Target, a phage protein: MSILNELKFIADMCNIPVETGRFSGVPPDIYIVITPLIDLFEVHADNAPGYEVQEARLSLFVKGSYTAIKNAIVRTLLGADFTITDRRYIGHEDDTDYHHYAIDVAKSYEFQLEMEE

Starting antibody Fv, each chain numbered sequentially: VH: QVQLVQSGAEVKKPGASVKVSCKGSGYTFTDDDMHWVRQAPGQRLEWIGEIDPATRKAYYNQKFKGRVTLTVDISASTAYMELSSLRSEDTAVYYCARLPQGFGPYVSEGVWGQGTLVTVSS VL: DVVMTQSPLSLPVTPGEPASISCRSSQSLVLLNNYNYLNWYLQKPGQSPQLLIYGASNRDSGVPDRFSGSGSGTDFTLKISRVEAEDVGVYYCMQDLELPYTFGQGTKVEIK

Co-folded model of the target and the binder:
Amino acid sequence: MSILNELKFIADMCNIPVETGRFSGVPPDIYIVITPLIDLFEVHADNAPGYEVQEARLSLFVKGSYTAIKNAIVRTLLGADFTITDRRYIGHEDDTDYHHYAIDVAKSYEFQLEMEE
Amino acid sequence: QVQLVQSGAEVKKPGASVKVSCKGSGYTFTDDDMHWVRQAPGQRLEWIGEIDPATRKAYYNQKFKGRVTLTVDISASTAYMELSSLRSEDTAVYYCARLPQGFGPYVSEGVWGQGTLVTVSS
Amino acid sequence: DVVMTQSPLSLPVTPGEPASISCRSSQSLVLLNNYNYLNWYLQKPGQSPQLLIYGASNRDSGVPDRFSGSGSGTDFTLKISRVEAEDVGVYYCMQDLELPYTFGQGTKVEIK
């Protein structure tokens, strides 16, 4: 279970391409790049982690107006119980005409330490 | 329940400025952009701009270039629209609004304020 | 700017009969996410606009099922299956895809 897999599911549900490598041609007018940030453990009284907090950055790239899609993604993440830890407009690339908006999210995941026999 | 409550009607002379407030309640103020729309008598609705309260980034309809300023006070859950260098054609009802946003089951509620009449007359 | 064109601009109706309003945009309102960035509003006399339909076809909460929206891309339709007296007012389509967001001229629905 990972934040990256869930964020990819969110992007697929919104039908927005996720950049996981190079596009073989011209990149789409709208796409998302997902970047992992950190993993944190919390240790329980039995000295085993019960859960971990994972963080990732969702970078949105849009040619033309980006605000409608940015707002829709933010609302969808909130509805899917992600915590938004930061939101910022990064800038506009004049040569390619992409706006770049970043959304940092966090979610807790149950951590299993036991190996099955 | 989501509500947007605006400041009261204003009468201004040409060349003055007006600042309309919009207090949001029933939701986390920084979750959604705040939009401003006006309607002159007998005219269609006209989008003025939007502000993202989380980043304070605002975008304006180019028609109002240089005359409109959108701001927020997050601690008061209040958005403001200031329109300067008023002209008689700026006489209109001014609305704040949340637009519907989201995908699938996560679409947020679209809500409008009650409107603020701004009258510009000499 | 995206131009939104409504037809008709005036629509006198008899209560109980259907009504249909057309909205056309000067460019496609569908992106790669297959979402149509087209909303329908009703402004009753003396009131703020109220949302009826978002995403071309989704009724807002509390909107009666006699209201329905359809269409995709550049051509959109709002239908009222059986007009009631409370449905009078001005109907607007609005695109919320590209800045500046723009509205149609409005369609005034009134009882004959």
């Amino acid at each position: 279970m990972s934040i990256l897999n869930e964020l990819k599911f969110i992007a697929d549900m919104c039908n927005i391409p996720v950049e996981t490598g190079r596009f073989s041609g011209v990149p789409p007018d709208i796409y998302i790049v997902i970047t992992p940030l950190i993993d944190l453990f919390e240790v329980h009284a039995d000295n085993a982690p019960g859960y971990e907090v994972q963080e990732a950055r969702l970078s949105l790239f849009v040619k033309g107006s980006y605000t409608a899609i940015k707002n829709a993604i933010v609302r969808t993440l909130l509805g899917a119980d992600f915590t938004i830890t930061d939101r910022r407009y990064i800038g506009h690339e004049d040569d390619t005409d992409y706006h770049h908006y970043a959304i940092d999210v966090a979610k807790s995941y149950e951590f299993q330490l036991e190996m099955e026999e | 329940q989501v509500q947007l409550v605006q400041s009261g009607a204003e009468v201004k002379k040409p060349g003055a400025s007006v600042k309309v407030s919009c207090k949001g309640s029933g939701y986390t103020f920084t979750d959604d952009d705040m939009h401003w729309v006006r309607q002159a008598p007998g005219q269609r609705l006209e989008w003025i701009g939007e502000i993202d309260p989380a980043t304070r980034k605002a975008y304006y309809n180019q028609k109002f270039k240089g005359r409109v300023t959108l701001t927020v006070d997050i601690s008061a859950s209040t958005a403001y629209m200031e329109l300067s260098s008023l002209r008689s054609e700026d006489t209109a009802v001014y609305y704040c609004a949340r637009l519907p946003q989201g995908f699938g089951p996560y679409v947020s509620e679209g809500v409008w304020g009650q409107g603020t009449l701004v009258t510009v007359s000499s | 700017d995206v131009v939104m064109t409504q037809s008709p601009l005036s629509l006198p109706v008899t209560p109980g009969e259907p009504a249909s309003i057309s909205c056309r945009s000067s460019q496609s309102l569908v992106l790669l996410n297959n979402y149509n960035y087209l909303n329908w509003y009703l402004q009753k006399p003396g009131q703020s606009p109220q949302l009826l339909i978002y995403g071309a076809s989704n009724r807002d909460s509390g909107v009666p099922d006699r209201f329905s929206g359809s269409g995709s891309g550049t051509d959109f339709t709002l239908k009222i299956s059986r007009v009631e007296a409370e449905d009078v007012g001005v109907y607007y389509c609005m695109q919320d895809l590209e800045l500046p967001y723009t509205f149609g001229q409005g369609t005034k629905v009134e009882i004959k």

All structures and outcomes here are computed predictions, and none comes from an experiment.

## Mutant 1

In H:D32R/L:N33D, the original aspartate forms a salt bridge with target R75 and the asparagine rests against target N15. Predicted affinity decreases from the starting design, which remains the reference. No reliable pose emerges. An arginine facing R75 probably repels it, though L:D33 may also contribute.

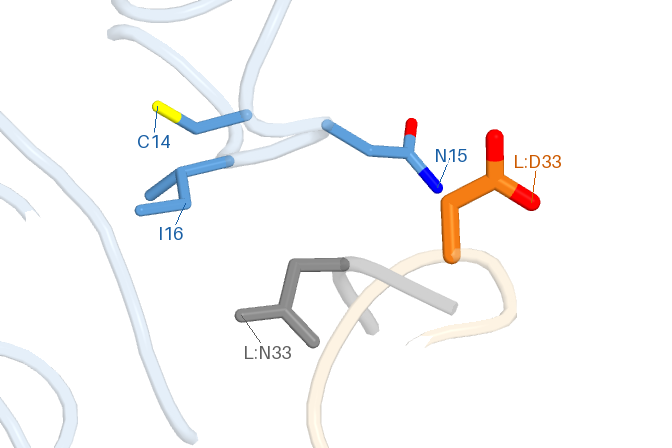
L:N33D, overlaid on the reference pose, with the old side chain gray, the new one orange and target C14, N15 and I16 blue. Each close-up shows one of several predicted models, with close polar atoms joined by dashes; a bond that most other predictions lack is treated as absent in the text.

## Mutant 2

H:D33E/H:S108Y alters an aspartate that pairs with target K70 and hydrogen-bonds to N71, and a serine lying against R75. The modelled outcome is a decline in binding. The new contacts are uncertain, but either larger side chain could crowd this polar patch.

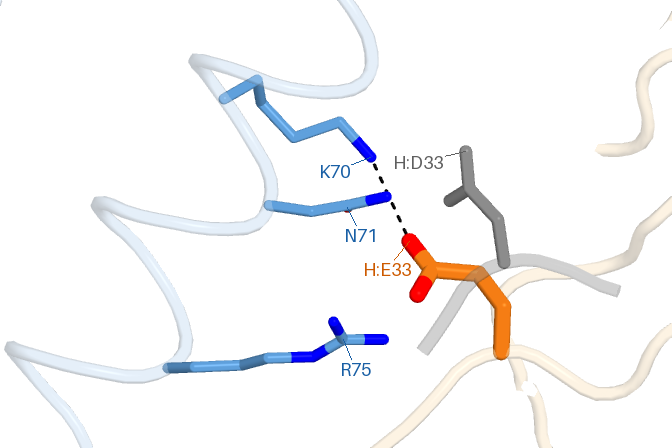
H:D33E beside target K70, N71 and R75.

## Mutant 3

H:A54G/L:N33I replaces residues touching target R87 and N15, respectively. The pair leaves predicted affinity about as is, and the reference stays. Both new residues only graze those partners, suggesting that neither original contact matters much.

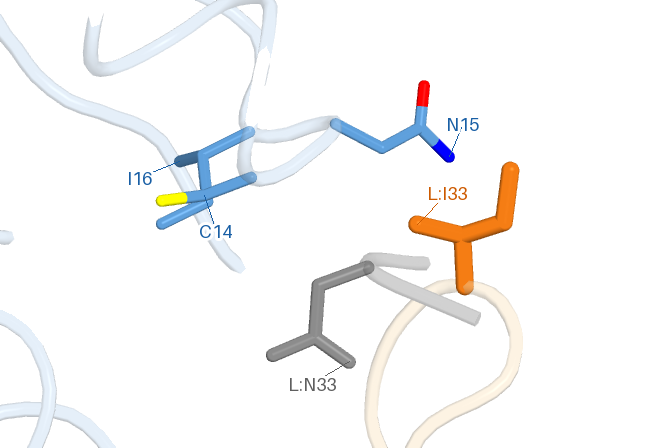
L:N33I beside target C14, N15 and I16.

## Mutant 4

In H:Y106N/L:L97F, the tyrosine lies across target M13, T76, G79 and A80, while the leucine skims S65 and A68. Computed affinity decreases sharply, and the complex cannot be placed with confidence. Asparagine probably cannot cover the surface beneath the ring, although the added bulk of L:F97 may hurt too.

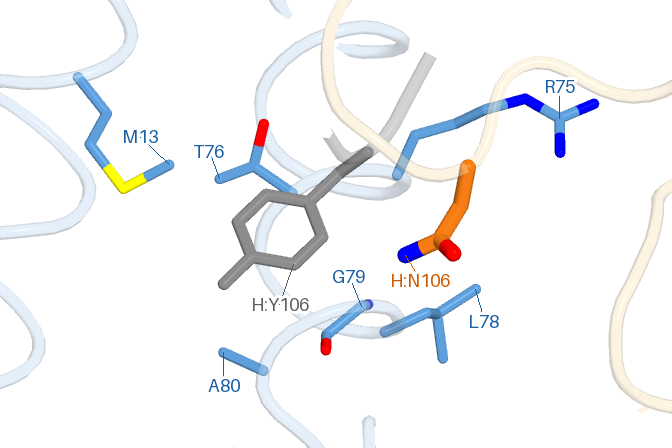
H:Y106N with target M13, R75, T76, G79 and A80.

## Mutant 5

The binder receives H:G102D/L:L99Q/L:Y101W. The glycine lightly touches target A72, R75 and T76, the leucine brushes S65 and T67, and the tyrosine hydrogen-bonds to T67. The predicted outcome is a large decline, with no dependable pose. There may be too little room for aspartate against the target helix, or for tryptophan near T67.

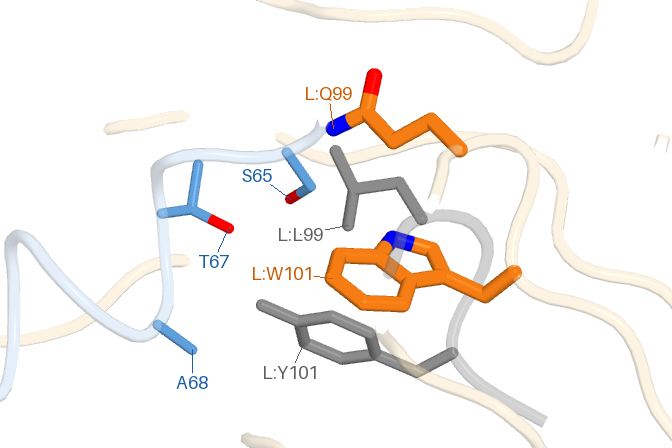
L:L99Q/L:Y101W near target S65, T67 and A68.

## Mutant 6

H:D31Y/H:D32Y/H:Q101E replaces an aspartate against target L78, the aspartate paired with R75, and a glutamine against N71 and R75. The set greatly improves predicted affinity and becomes the reference.

H:Y31 keeps the L78 contact and adds a backbone hydrogen bond to R75. H:Y32 lies against R75 and hydrogen-bonds to it, while H:E101 retains the glutamine's contacts and takes over the salt bridge. H:Y106 gains R75 and loses A80, and H:S108 loses its packing with R75. Arginine offers a flat surface as well as a charge, so tyrosines with a nearby carboxylate plausibly suit it. This mutant cannot show which substitution matters most.

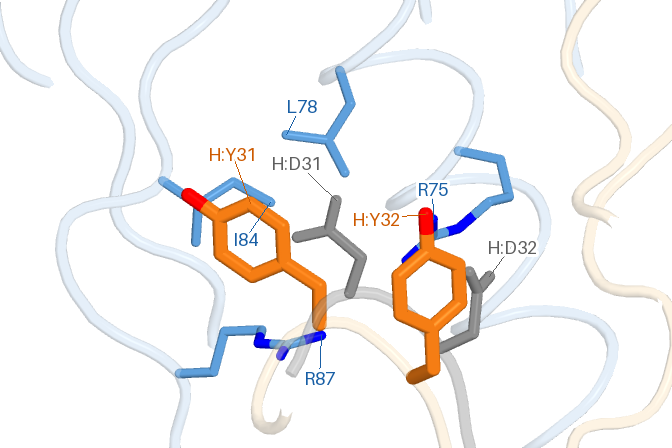
H:D31Y/H:D32Y with target R75, L78, I84 and R87.

## Mutant 7

H:Y31W/H:Y106L removes two tyrosines, the first contacting target R75 and L78, the second M13, R75, T76 and G79. Expected affinity decreases steeply, and no trustworthy pose results. Leucine's hydrophobicity may not make up for a broad ring, or tryptophan may be too large beside L78.

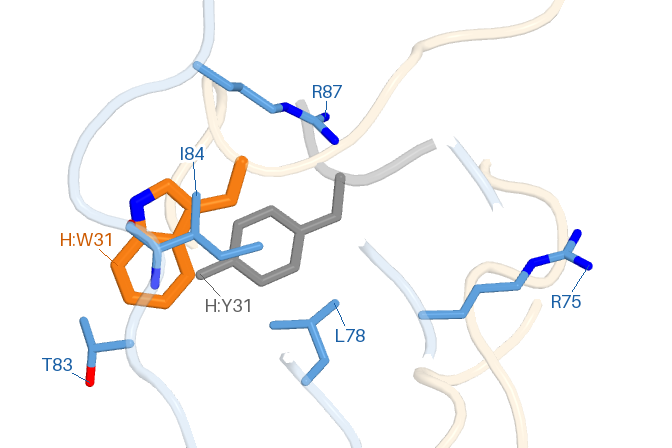
H:Y31W near target R75, L78, I84 and R87.

## Mutant 8

The next change is H:Y31R/H:Y32R/L:L32Y. Both original tyrosines engage target R75, and the leucine sits against I16 and I69. The computed outcome is a large decline, with the new contacts unresolved. Charge repulsion from R75 is a likely cause, as in mutant 1, and L:Y32 may also fit the two isoleucines poorly.

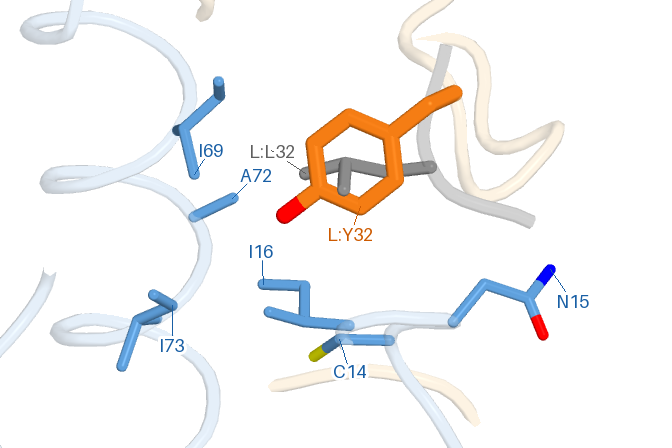
L:L32Y with target I16, I69 and their neighbours.

## Mutant 9

H:G102Y/H:Y106N/L:L99K changes the glycine skimming target N71, A72 and R75, the ring spanning M13, R75, T76 and G79, and a leucine with a backbone hydrogen bond to S65. It greatly weakens predicted affinity and yields no reliable pose. Losing the ring again is a plausible cause, as is adding bulk against the helix.

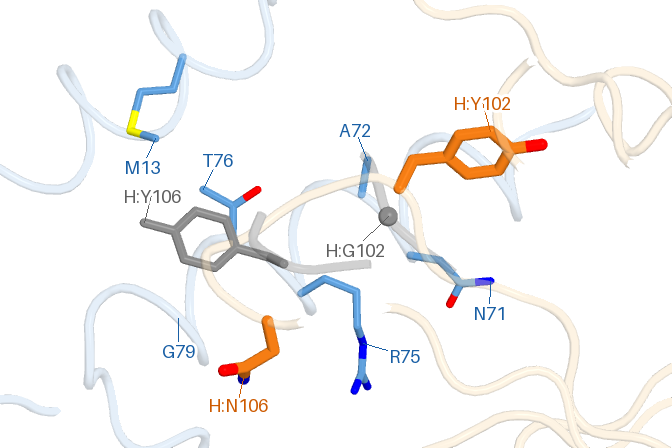
H:G102Y/H:Y106N, overlaid on the reference pose, with target M13, N71, A72, R75, T76 and G79.

## Mutant 10

In L:L99P/L:Y101L, the leucine has a backbone hydrogen bond to target S65 and the tyrosine hydrogen-bonds to T67. Predicted affinity increases, and this mutant becomes the reference. Both bonds disappear: L:P99 only brushes S65 and T67, and L:L101 has no persistent target contact. The contacts do not explain the gain, though proline might favor a useful loop shape.

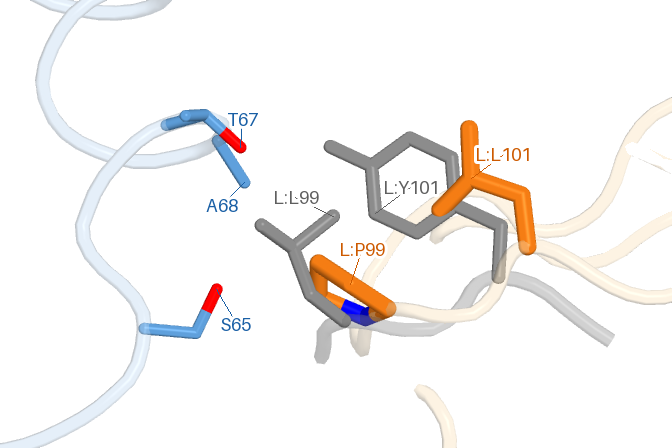
L:L99P/L:Y101L near target S65, T67 and A68.

## Mutant 11

The binder receives H:T55V/H:A58T/H:F103I. The threonine touches target R87, R88 and Y101, the alanine has no lasting contact, and the phenylalanine meets C14 and A72. The modelled outcome is essentially no change, so none is kept.

H:V55 additionally reaches target Y89, H:T58 remains unengaged, and H:I103 keeps both partners, suggesting that an aliphatic group can serve there. Elsewhere, H:E50 gains a hydrogen bond to T67 and H:Y59 loses one to Y66.

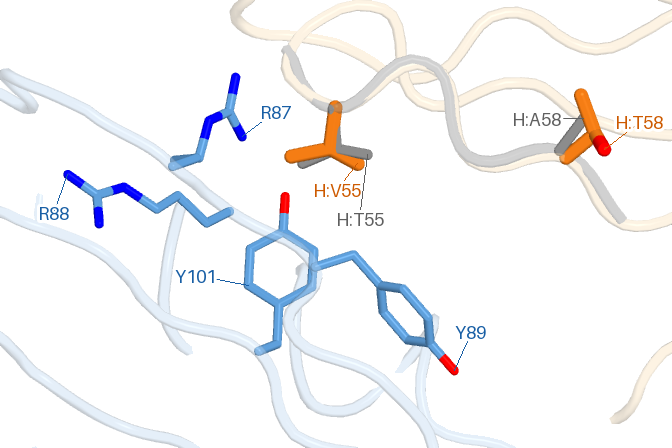
H:T55V/H:A58T with target R87, R88, Y89 and Y101.

## Mutant 12

H:D52P/H:A54D/H:Y106N replaces an aspartate bonded to target K70 and Y101, an alanine against R87, and the tyrosine over M13, R75, T76 and G79. It severely weakens computed affinity, leaving the pose uncertain. Removing both a salt bridge and the ring could account for this, and proline may also distort CDR-H2.

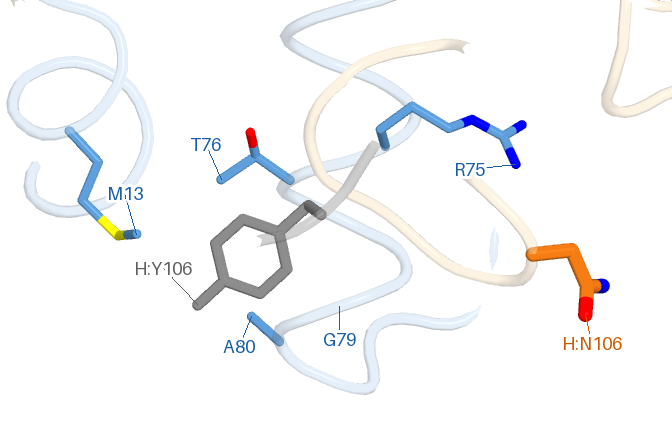
H:Y106N, overlaid on the reference pose, with target M13, R75, T76, G79 and A80.

## Mutant 13

In H:Y32E/H:G102D, the tyrosine lies against target R75 and hydrogen-bonds to it, while the glycine grazes N71, A72 and R75. Predicted affinity decreases sharply.

H:E32 forms a salt bridge with R75, and H:S108 gains packing and a hydrogen bond there, but H:D102 finds no steady partner. H:Y31 loses its backbone bond to R75, H:Y106 loses M13, and L:L32 loses I69. Extra charge pairing apparently cannot offset the lost packing, and either substitution could be responsible.

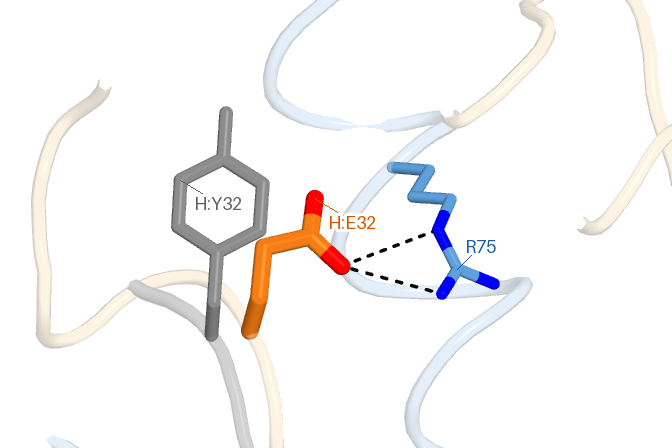
H:Y32E beside target R75.

## Mutant 14

H:T55V/H:G110P changes the threonine against target R87, R88 and Y101, and a glycine with no lasting target contact. The predicted outcome is an improvement, making this the reference.

H:V55 again adds target Y89, while H:P110 stays unengaged. Valine's methyl group may pack better than threonine's hydroxyl, and proline may stiffen CDR-H3. Mutant 11 contains the same valine without a net gain, so the credit remains unassigned.

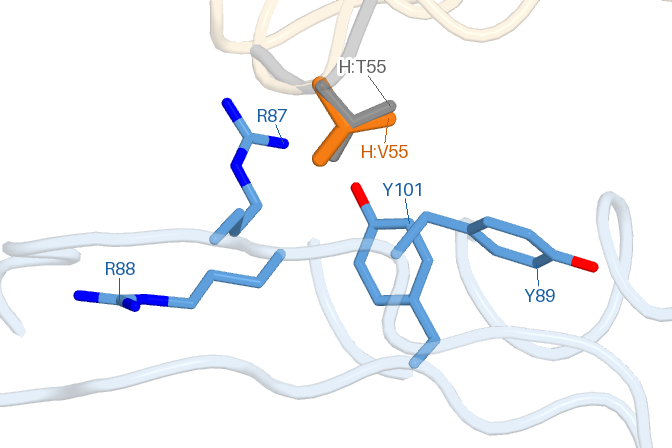
H:T55V with target R87, R88, Y89 and Y101.

## Mutant 15

H:G102K/L:E98Q alters two light contacts, the glycine's with target N71, A72 and R75, and the glutamate's with S65. The pair weakens expected affinity. H:K102 finds no stable partner, L:Q98 still skims S65, and H:Y106 loses M13. That contact also goes with the opposite charge in mutant 13, hinting that a side chain at H:102 disturbs the loop.

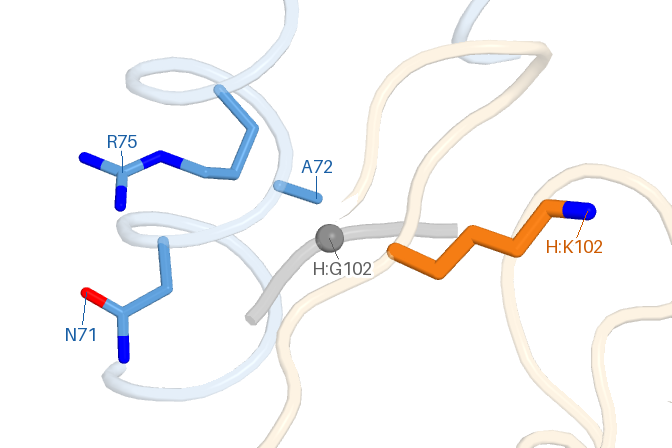
H:G102K near target N71, A72 and R75.

## Mutant 16

H:Y31D/H:E101Q restores two starting residues, replacing the tyrosine that contacts target R75 and L78 and the glutamate that touches N71 and pairs with R75. Predicted affinity is roughly maintained, and the reference stays.

H:D31 keeps the backbone bond to R75 and forms a salt bridge with R87. H:Q101 loses its salt bridge but retains its packing and hydrogen-bonds to N71. These exchanges may compensate for each other, and they point indirectly to H:Y32 as the important part of mutant 6.

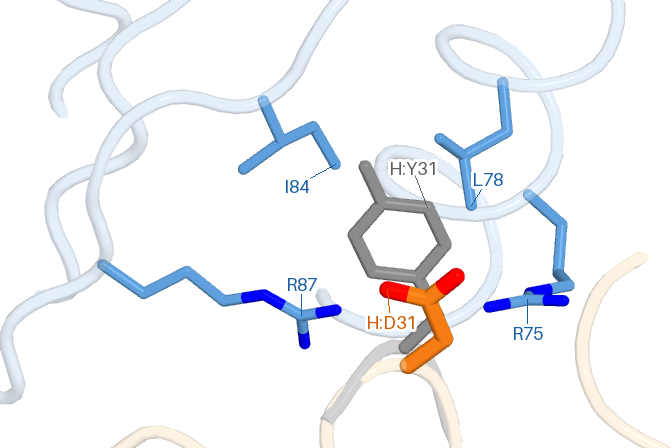
H:Y31D with target R75, L78, I84 and R87.

## Final design

The best design is mutant 14, carrying H:D31Y/H:D32Y/H:T55V/H:Q101E/H:G110P/L:L99P/L:Y101L. It is predicted to bind far better than the start, with a confidently modelled interface.

Final sequence: VH: QVQLVQSGAEVKKPGASVKVSCKGSGYTFTYYDMHWVRQAPGQRLEWIGEIDPAVRKAYYNQKFKGRVTLTVDISASTAYMELSSLRSEDTAVYYCARLPEGFGPYVSEPVWGQGTLVTVSS VL: DVVMTQSPLSLPVTPGEPASISCRSSQSLVLLNNYNYLNWYLQKPGQSPQLLIYGASNRDSGVPDRFSGSGSGTDFTLKISRVEAEDVGVYYCMQDLEPPLTFGQGTKVEIK

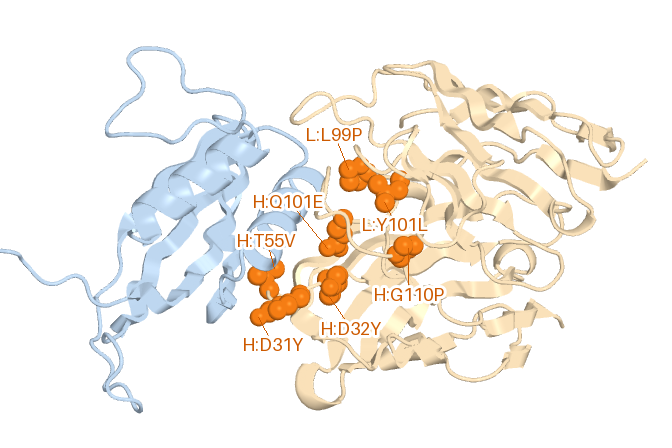
The final complex, with the target pale blue, the binder pale orange and side chains that differ from the start as orange spheres.

## What the predictions favor

The predictions favor aromatic packing around target R75, from tyrosines at H:32 and H:106. Every mutant lacking H:Y106 fares far worse, though each carries other substitutions. H:31 and H:101 are more permissive, accepting tyrosine with glutamate or aspartate with glutamine.

The favored designs keep aspartates at H:33 and H:52 for target K70, a hydrophobic residue at H:103 for C14 and A72, and leucines at L:31 and L:32 for I69. Valine suits H:55, beside target Y89. Prolines at H:110 and L:99 and leucine at L:101 accompany predicted gains despite little direct contact.

The changes to avoid, all inferred from combined substitutions, are arginine facing target R75, a nonaromatic residue at H:106, added bulk at H:33 or L:32, and a charged or large side chain in place of H:G102.